# Mutating a minibinder against a DinB family protein

The target was a DinB family protein from Cytophagales.

Target sequence: MSVNQSTERAFSDKNILLMDAIKQQLVKHIQGGEAFLPIDKLLPKIPFEALGTVIEGLPYTIWQQFHHLSFCQKDILDFSIDPNYTHYEWPKDYWTTDLAPIIEEEWEVAQETYFKERRQFIDLILDAKTDLNKPFAHGTGQTLFREALLVIEHTAYHTGQILVMARKLQLL

Starting binder sequence: MEMSARELERALRAYVRRAVAIVKKSKNKKRTLESALKSAERAYRRAGSGLNAEFYARLIKILKRMLEAAEN

Backbone model:
Amino acid sequence: MSVNQSTERAFSDKNILLMDAIKQQLVKHIQGGEAFLPIDKLLPKIPFEALGTVIEGLPYTIWQQFHHLSFCQKDILDFSIDPNYTHYEWPKDYWTTDLAPIIEEEWEVAQETYFKERRQFIDLILDAKTDLNKPFAHGTGQTLFREALLVIEHTAYHTGQILVMARKLQLL
Amino acid sequence: MEMSARELERALRAYVRRAVAIVKKSKNKKRTLESALKSAERAYRRAGSGLNAEFYARLIKILKRMLEAAEN
């Protein structure tokens, strides 16, 4: 009877369970609400007509902040799923010069796109075959774990900025 | 960011250019312009005074002219 086979299987099963637990924790943090108001609860409080309001002393409108947040998430997703990923151009591709969307459909589509792409990123993390610690072949050492932390950090940062702007505009 | 008269004019031109592009691609140009006008009017009321109000007041005038042209 091989004790080594039983030990190797137990070790492998423990690593699968640990990886799944880490994946679940990352997903919780991507969705927010652990330490800050999740963007899912913030966006419905922002009327369309407030998206383009210029606030004295601040460089961006709420629309520009959200557009940037959404674009950066897309950039991270594209890098994580496309072995032929090509870099975007800073700063022109990362920040829109438009103060606001023109019609409500643009705002609706932008939000739908943001949440769809967040779902795609979450699904990538939760895939049973995903190894969070395996470097991307097309990267320079980046792992999906690192990309997930970046999404969490960046989402928290820009959600916080939008929240402060919304409070300044008396929308909450 | 404090908006100067020059920055206000530049922002208006950019907004109008984008509005024209959206209307050009729209299946119903009148409805698209009416939606944009309704939104600009709400933004104007919310702004109350200052450069935000001036921006939307001027935008409303432009959108009304565009809507009139689309109806004729």

Every structure and every effect on binding described here was predicted by a model, and none was measured.

## The surfaces around target Phe48 and Leu99

Round 1 made Ser39Gly in binder helix 2, where the serine had rested against target Phe48. The variant came out ahead of the starting design in the prediction and was carried forward. Gly39 only grazed target Phe48 and Glu49, so the benefit may have come from clearing space where the helix passed close to the target.

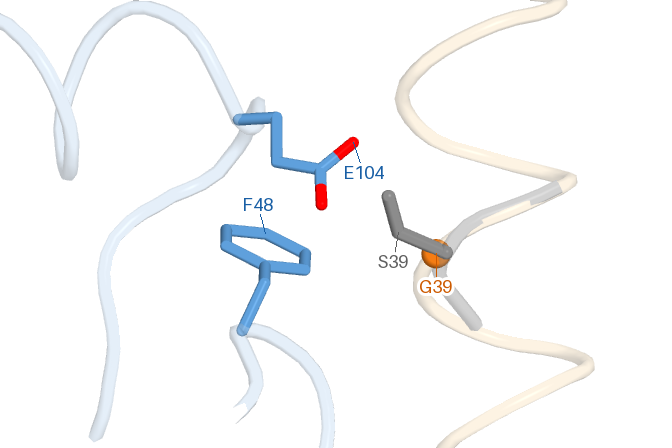
Ser39Gly beside target Phe48 and Glu104, with the old side chain in gray, the new residue in orange and target residues in blue. In every panel, a dashed line is a polar contact in that particular model; the text counts only contacts that most of the models share.

Round 2 tried Gly39Asn + Arg42Tyr in helix 2. Gly39 had made little contact, while Arg42 had leaned on target Glu49 and formed salt bridges with it and Glu104. Predicted binding was greatly reduced relative to the best design so far, and the pair was dropped. The model could not place the variant with confidence. Crowding at position 39 or the replacement of arginine by a bulky ring could have been responsible, but the two were not separated.

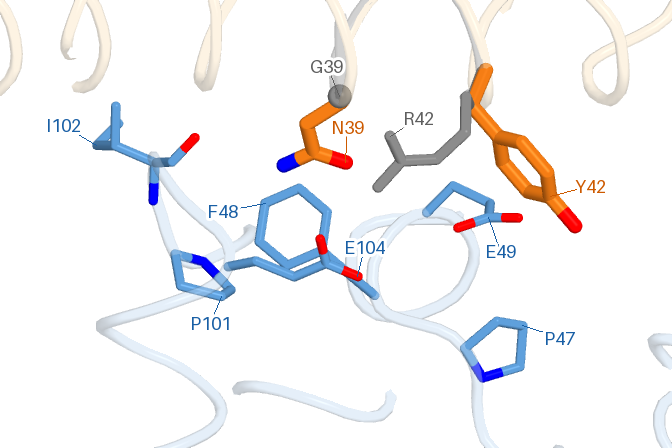
Gly39Asn + Arg42Tyr laid onto the earlier design's pose, near target Phe48, Glu49 and Glu104.

Round 3 introduced Ala11Gln in helix 1, where the alanine had touched target Leu99. The mutation was predicted to boost binding and was kept. Gln11 still lay against Leu99 and added a hydrogen bond to the backbone of target Thr97. A longer side chain probably reached this loop more effectively.

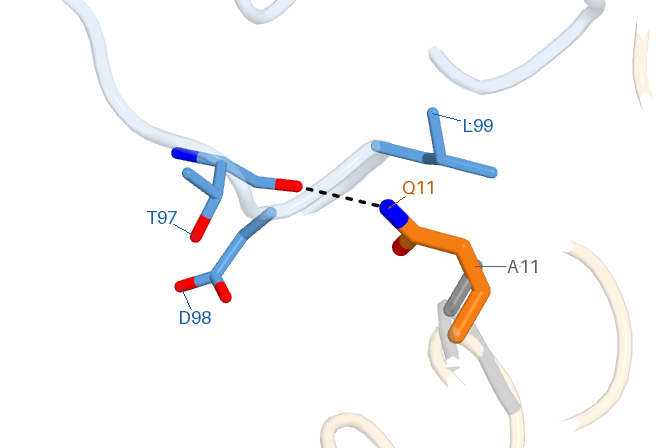
Ala11Gln with target Thr97, Asp98 and Leu99.

Round 4 made Gly39Phe, replacing a glycine that only brushed target Phe48. This variant fell far behind in the prediction, so glycine stayed. The new ring met target Phe48, Glu49 and Glu104, but its neighbours in helix 2 lost contacts. Arg42 gave up its salt bridge to target Glu49, Ala43 its packing on that residue, and Arg46 its hydrogen bond to the backbone of target Leu169. The ring seemed to act as a wedge between helix and target.

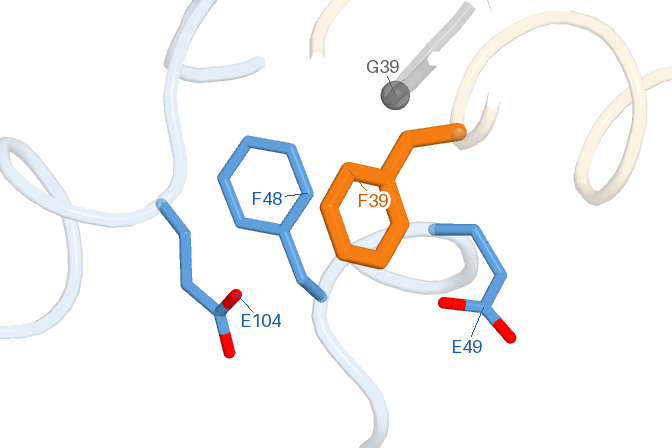
Gly39Phe with target Phe48, Glu49 and Glu104.

## The target loops bearing Ile102 and Leu58

In round 5, Tyr15Phe removed the hydroxyl from a helix 1 ring that sat against target Ile102. Predicted binding was essentially unchanged, and tyrosine was retained. Phe15 made the same contact, suggesting that the hydroxyl contributed little.

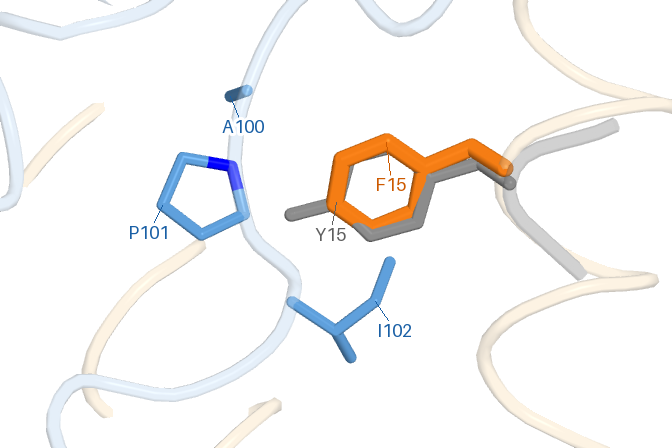
Tyr15Phe with target Ala100, Pro101 and Ile102.

Round 6 tested Met1Trp at the binder's N terminus. The methionine had touched target Pro59 and Leu99 and shared a backbone hydrogen bond with target Leu58. The variant came out about level in the prediction and was not adopted. Trp1 lay against Leu58 in place of those interactions, perhaps an even trade for an adaptable chain end.

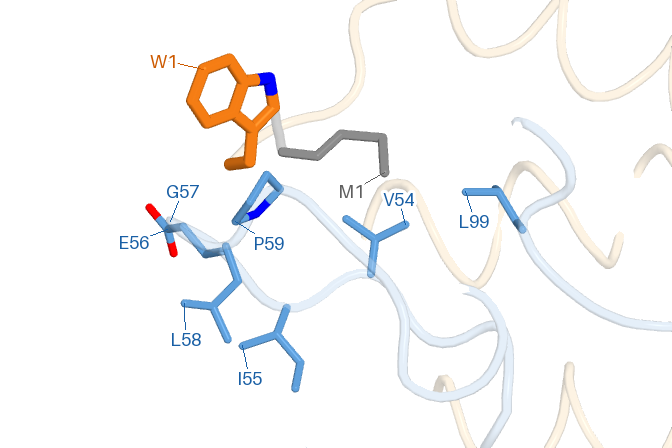
Met1Trp with target residues including Leu58, Pro59 and Leu99.

Round 7 placed Ala36Trp in helix 2, where the alanine had scarcely reached target Ile102 and Ile103. By the model, this design was far less likely to bind, and it was discarded. No reliable bound arrangement emerged, so contacts could not explain the result. Tryptophan may simply have been too large for the site.

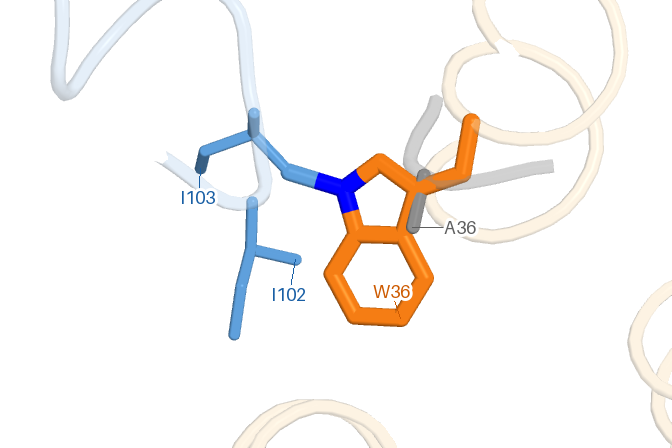
Ala36Trp with target Ile102 and Ile103.

## The patches around target Glu49 and Asp98

Round 8 made Arg46Phe in helix 2. The arginine had lain across target Glu49 and Ala50 and hydrogen-bonded to the backbone of target Leu169. Predicted binding improved, making this the best design so far. Phe46 lost the hydrogen bond but kept the packing and extended it to target Leu169 and Leu171. This partly hydrophobic patch may have suited a nonpolar residue better than a long, charged one.

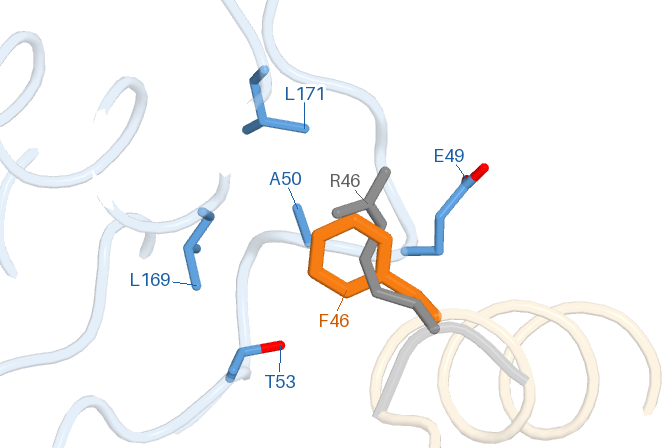
Arg46Phe with target Glu49, Ala50, Leu169 and Leu171.

Round 9 tried Arg18Leu in helix 1. The arginine had packed against target Asp98 and Ile102, with a salt bridge to Asp98 and a hydrogen bond to the backbone of target Ala100. The mutation was predicted to diminish binding and was set aside. Leu18 preserved the packing but could make neither polar interaction, which suggested that arginine's charged tip mattered beside this acidic loop.

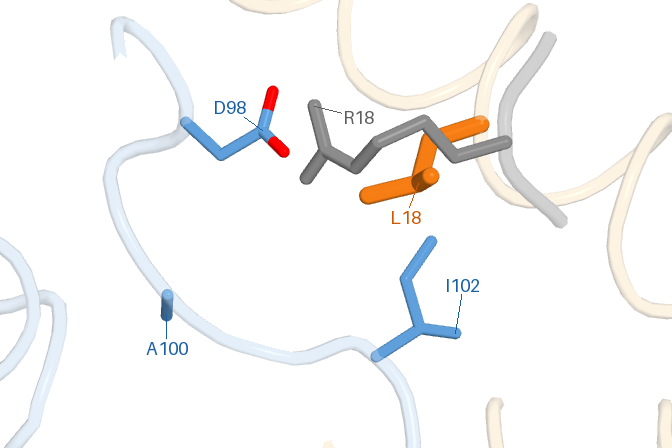
Arg18Leu with target Asp98, Ala100 and Ile102.

Round 10 combined Ala43Tyr + Leu59Val. Ala43 in helix 2 had only skimmed target Glu49, and Leu59 in helix 3 had no persistent contact with the target. The pair came out ahead in the prediction, and both were carried forward.

Tyr43 nestled against target Phe48, Glu49 and Ala100 and hydrogen-bonded to the backbone of target Pro101, while Val59 remained out of steady contact. In binder helix 3, Phe55 now touched target Leu99, and Tyr56 met target Gly52 and hydrogen-bonded to its backbone. Tyrosine filling a gap was a plausible explanation, but the valine could have helped helix 3 settle, and neither mutation was tested alone.

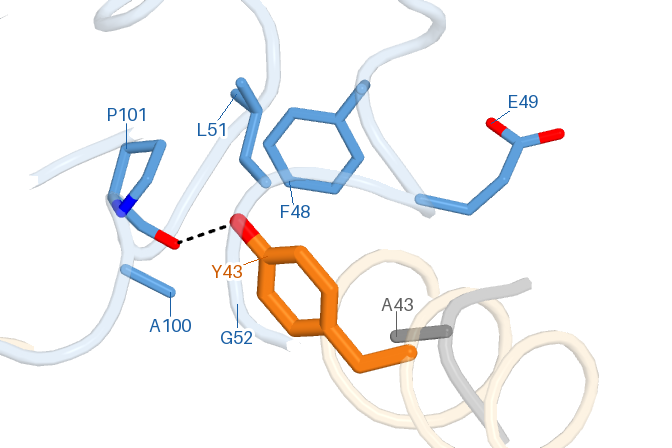
Ala43Tyr with target Phe48, Glu49, Ala100 and Pro101.

In round 11, Phe46Ala removed the binder ring that covered target Glu49, Ala50, Leu169 and Leu171. The model found the variant about as likely to bind, and Phe46 stayed. Ala46 touched only Glu49, so the ring's wider contacts appeared dispensable in this design. The gain in round 8 may have owed more to removing arginine than to adding phenylalanine.

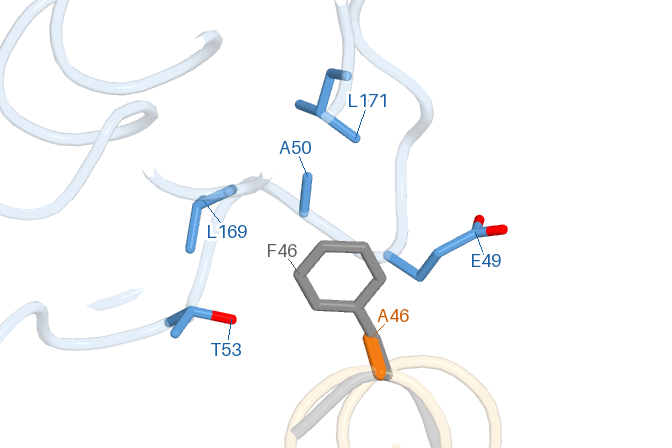
Phe46Ala with target Glu49, Ala50, Leu169 and Leu171.

## Target residues Thr97 to Glu106 and the neighbouring helix

Round 12 made Tyr15Asp, replacing the helix 1 ring that rested on target Ile102. Predicted binding was reduced, and the mutation was rejected. Asp15 still reached Ile102, but a short, charged side chain was probably a poorer partner for it than either aromatic ring. The acidic target residues nearby may also have disfavored another negative charge.

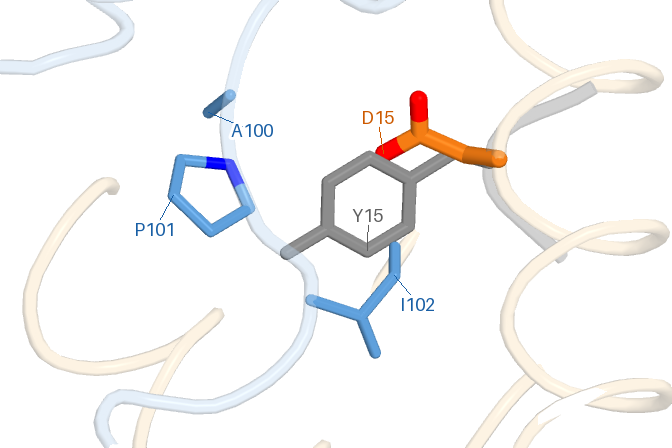
Tyr15Asp with target Ala100, Pro101 and Ile102.

Round 13 tested Ser35Lys in helix 2, where the serine had made only glancing contact with target Ile102 and Ile103. The prediction hardly moved, so serine remained. Lys35 formed a salt bridge with target Glu105, and binder Asn52 gained a hydrogen bond to the backbone of target Gly52. These polar contacts may have done little more than replace interactions with water.

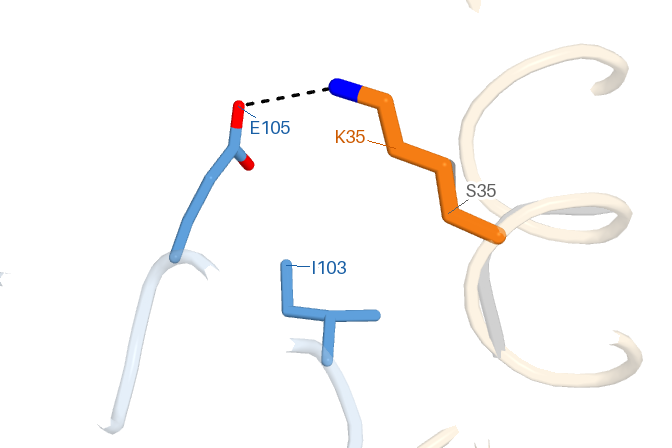
Ser35Lys with target Ile103 and Glu105.

Round 14 introduced Tyr43Trp in helix 2. The tyrosine had contacted target Phe48, Glu49 and Ala100 and hydrogen-bonded to the backbone of target Pro101. The mutation was predicted to diminish binding sharply and was not kept. Trp43 spread over target Phe48 through Gly52, as well as Ala100 and Pro101, but lacked the hydrogen bond. Binder Phe46 also lost target Leu169, and binder Tyr56 lost its hold on target Gly52. The larger ring probably overfilled a space that tyrosine had fitted.

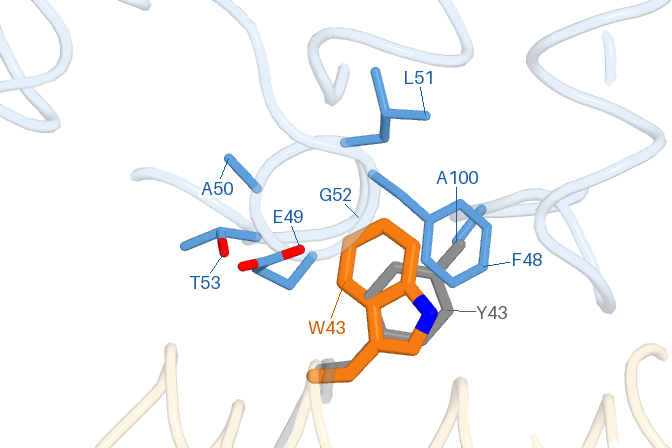
Tyr43Trp with target Phe48 through Thr53 and Ala100.

Round 15 made Arg42Leu in helix 2. The arginine had lain against target Phe48 and Glu49, forming salt bridges with target Glu49 and Glu104. Predicted binding was about the same, and arginine was retained. Leu42 packed against the same residues, while binder Lys38 took up a salt bridge to Glu104. Preserved packing and this substitute pairing may have offset the lost charge.

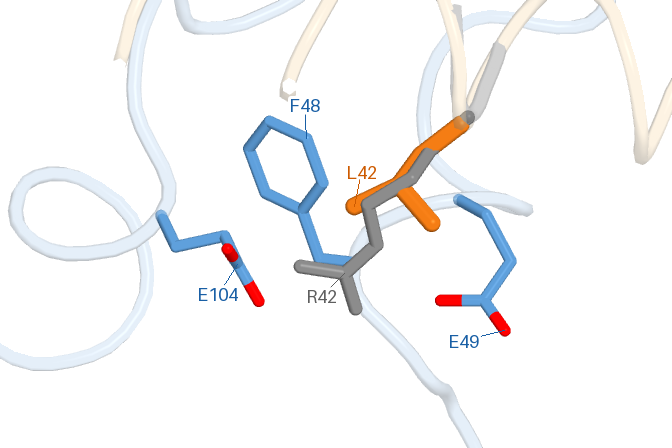
Arg42Leu with target Phe48, Glu49 and Glu104.

Round 16 tried Gln11Leu in helix 1, where the glutamine had touched target Leu99 and hydrogen-bonded to the backbone of target Thr97. The variant drew level with the best design so far in the prediction, so Gln11 stayed. Leu11 kept only the Leu99 contact, and binder Ala19 gained contact with target Ile102. Side-chain size may therefore have mattered more at position 11 than the hydrogen bond.

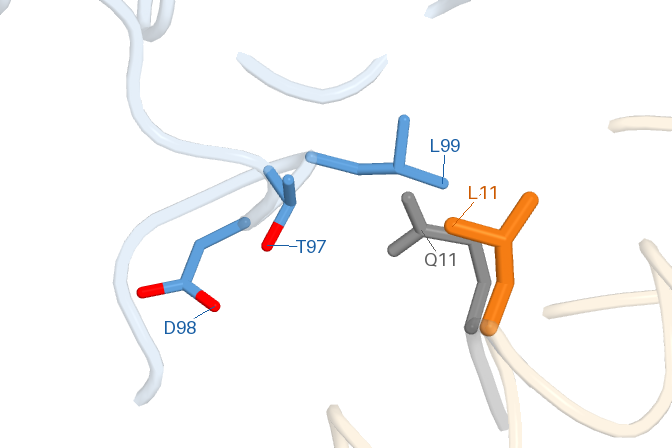
Gln11Leu with target Thr97, Asp98 and Leu99.

Round 17 paired Ala19Ile + Ile22Met in helix 1. Ala19 had just brushed target Ile102, while Ile22 had packed against it. Predicted binding was effectively unchanged, and neither mutation was adopted. Both new side chains touched Ile102, and Met22 also reached target Ile103, while binder Glu2 came near the similarly charged target Glu56. Either the extra packing added little or that repulsion may have offset it.

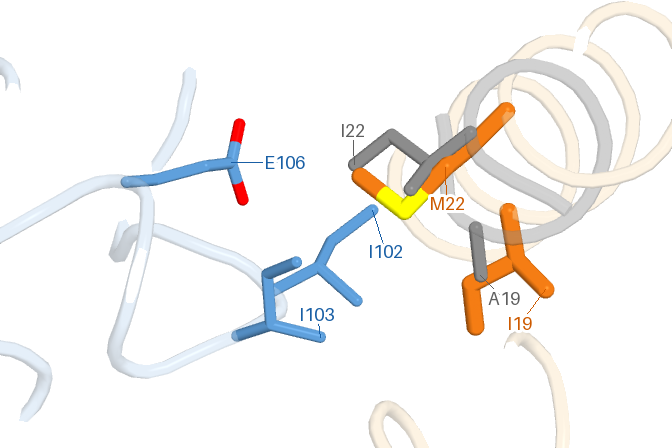
Ala19Ile + Ile22Met with target Ile102, Ile103 and Glu106.

## The whole interface

The best design overall came from round 10 and carried Ala11Gln + Ser39Gly + Ala43Tyr + Arg46Phe + Leu59Val. It came out far ahead of the starting design in the prediction, with a confidently modelled interface.

Final binder sequence: MEMSARELERQLRAYVRRAVAIVKKSKNKKRTLESALKGAERYYRFAGSGLNAEFYARVIKILKRMLEAAEN

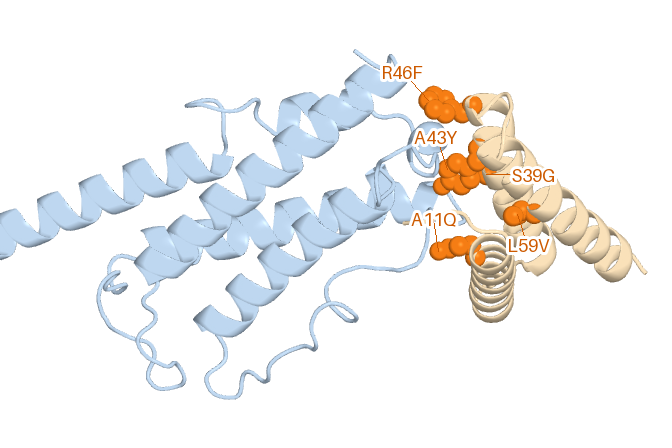
The final complex, with the target in pale blue, the binder in pale orange and side chains that differ from the start as orange spheres.

On binder helix 1, the predictions favored arginine at position 18 to pair with target Asp98, an aromatic ring at 15 against target Ile102, and a medium-sized residue such as glutamine or leucine at 11 against target Leu99. On helix 2, they favored glycine at 39 and tyrosine at 43, which spanned target Phe48 and Pro101, although its advantage over alanine was seen only together with Val59. Binder position 46 accepted phenylalanine or alanine, and position 42 arginine or leucine. Asn52, Phe55 and Tyr56 in binder helix 3 also lined the interface but were never varied.

The predictions argued against large aromatic residues at binder positions 36 and 39, tryptophan at 43, aspartate at 15, leucine at 18 and arginine at 46. Added contacts alone did not reliably improve predicted binding, and the model favored side chains that fitted the available space while leaving their neighbours' contacts intact.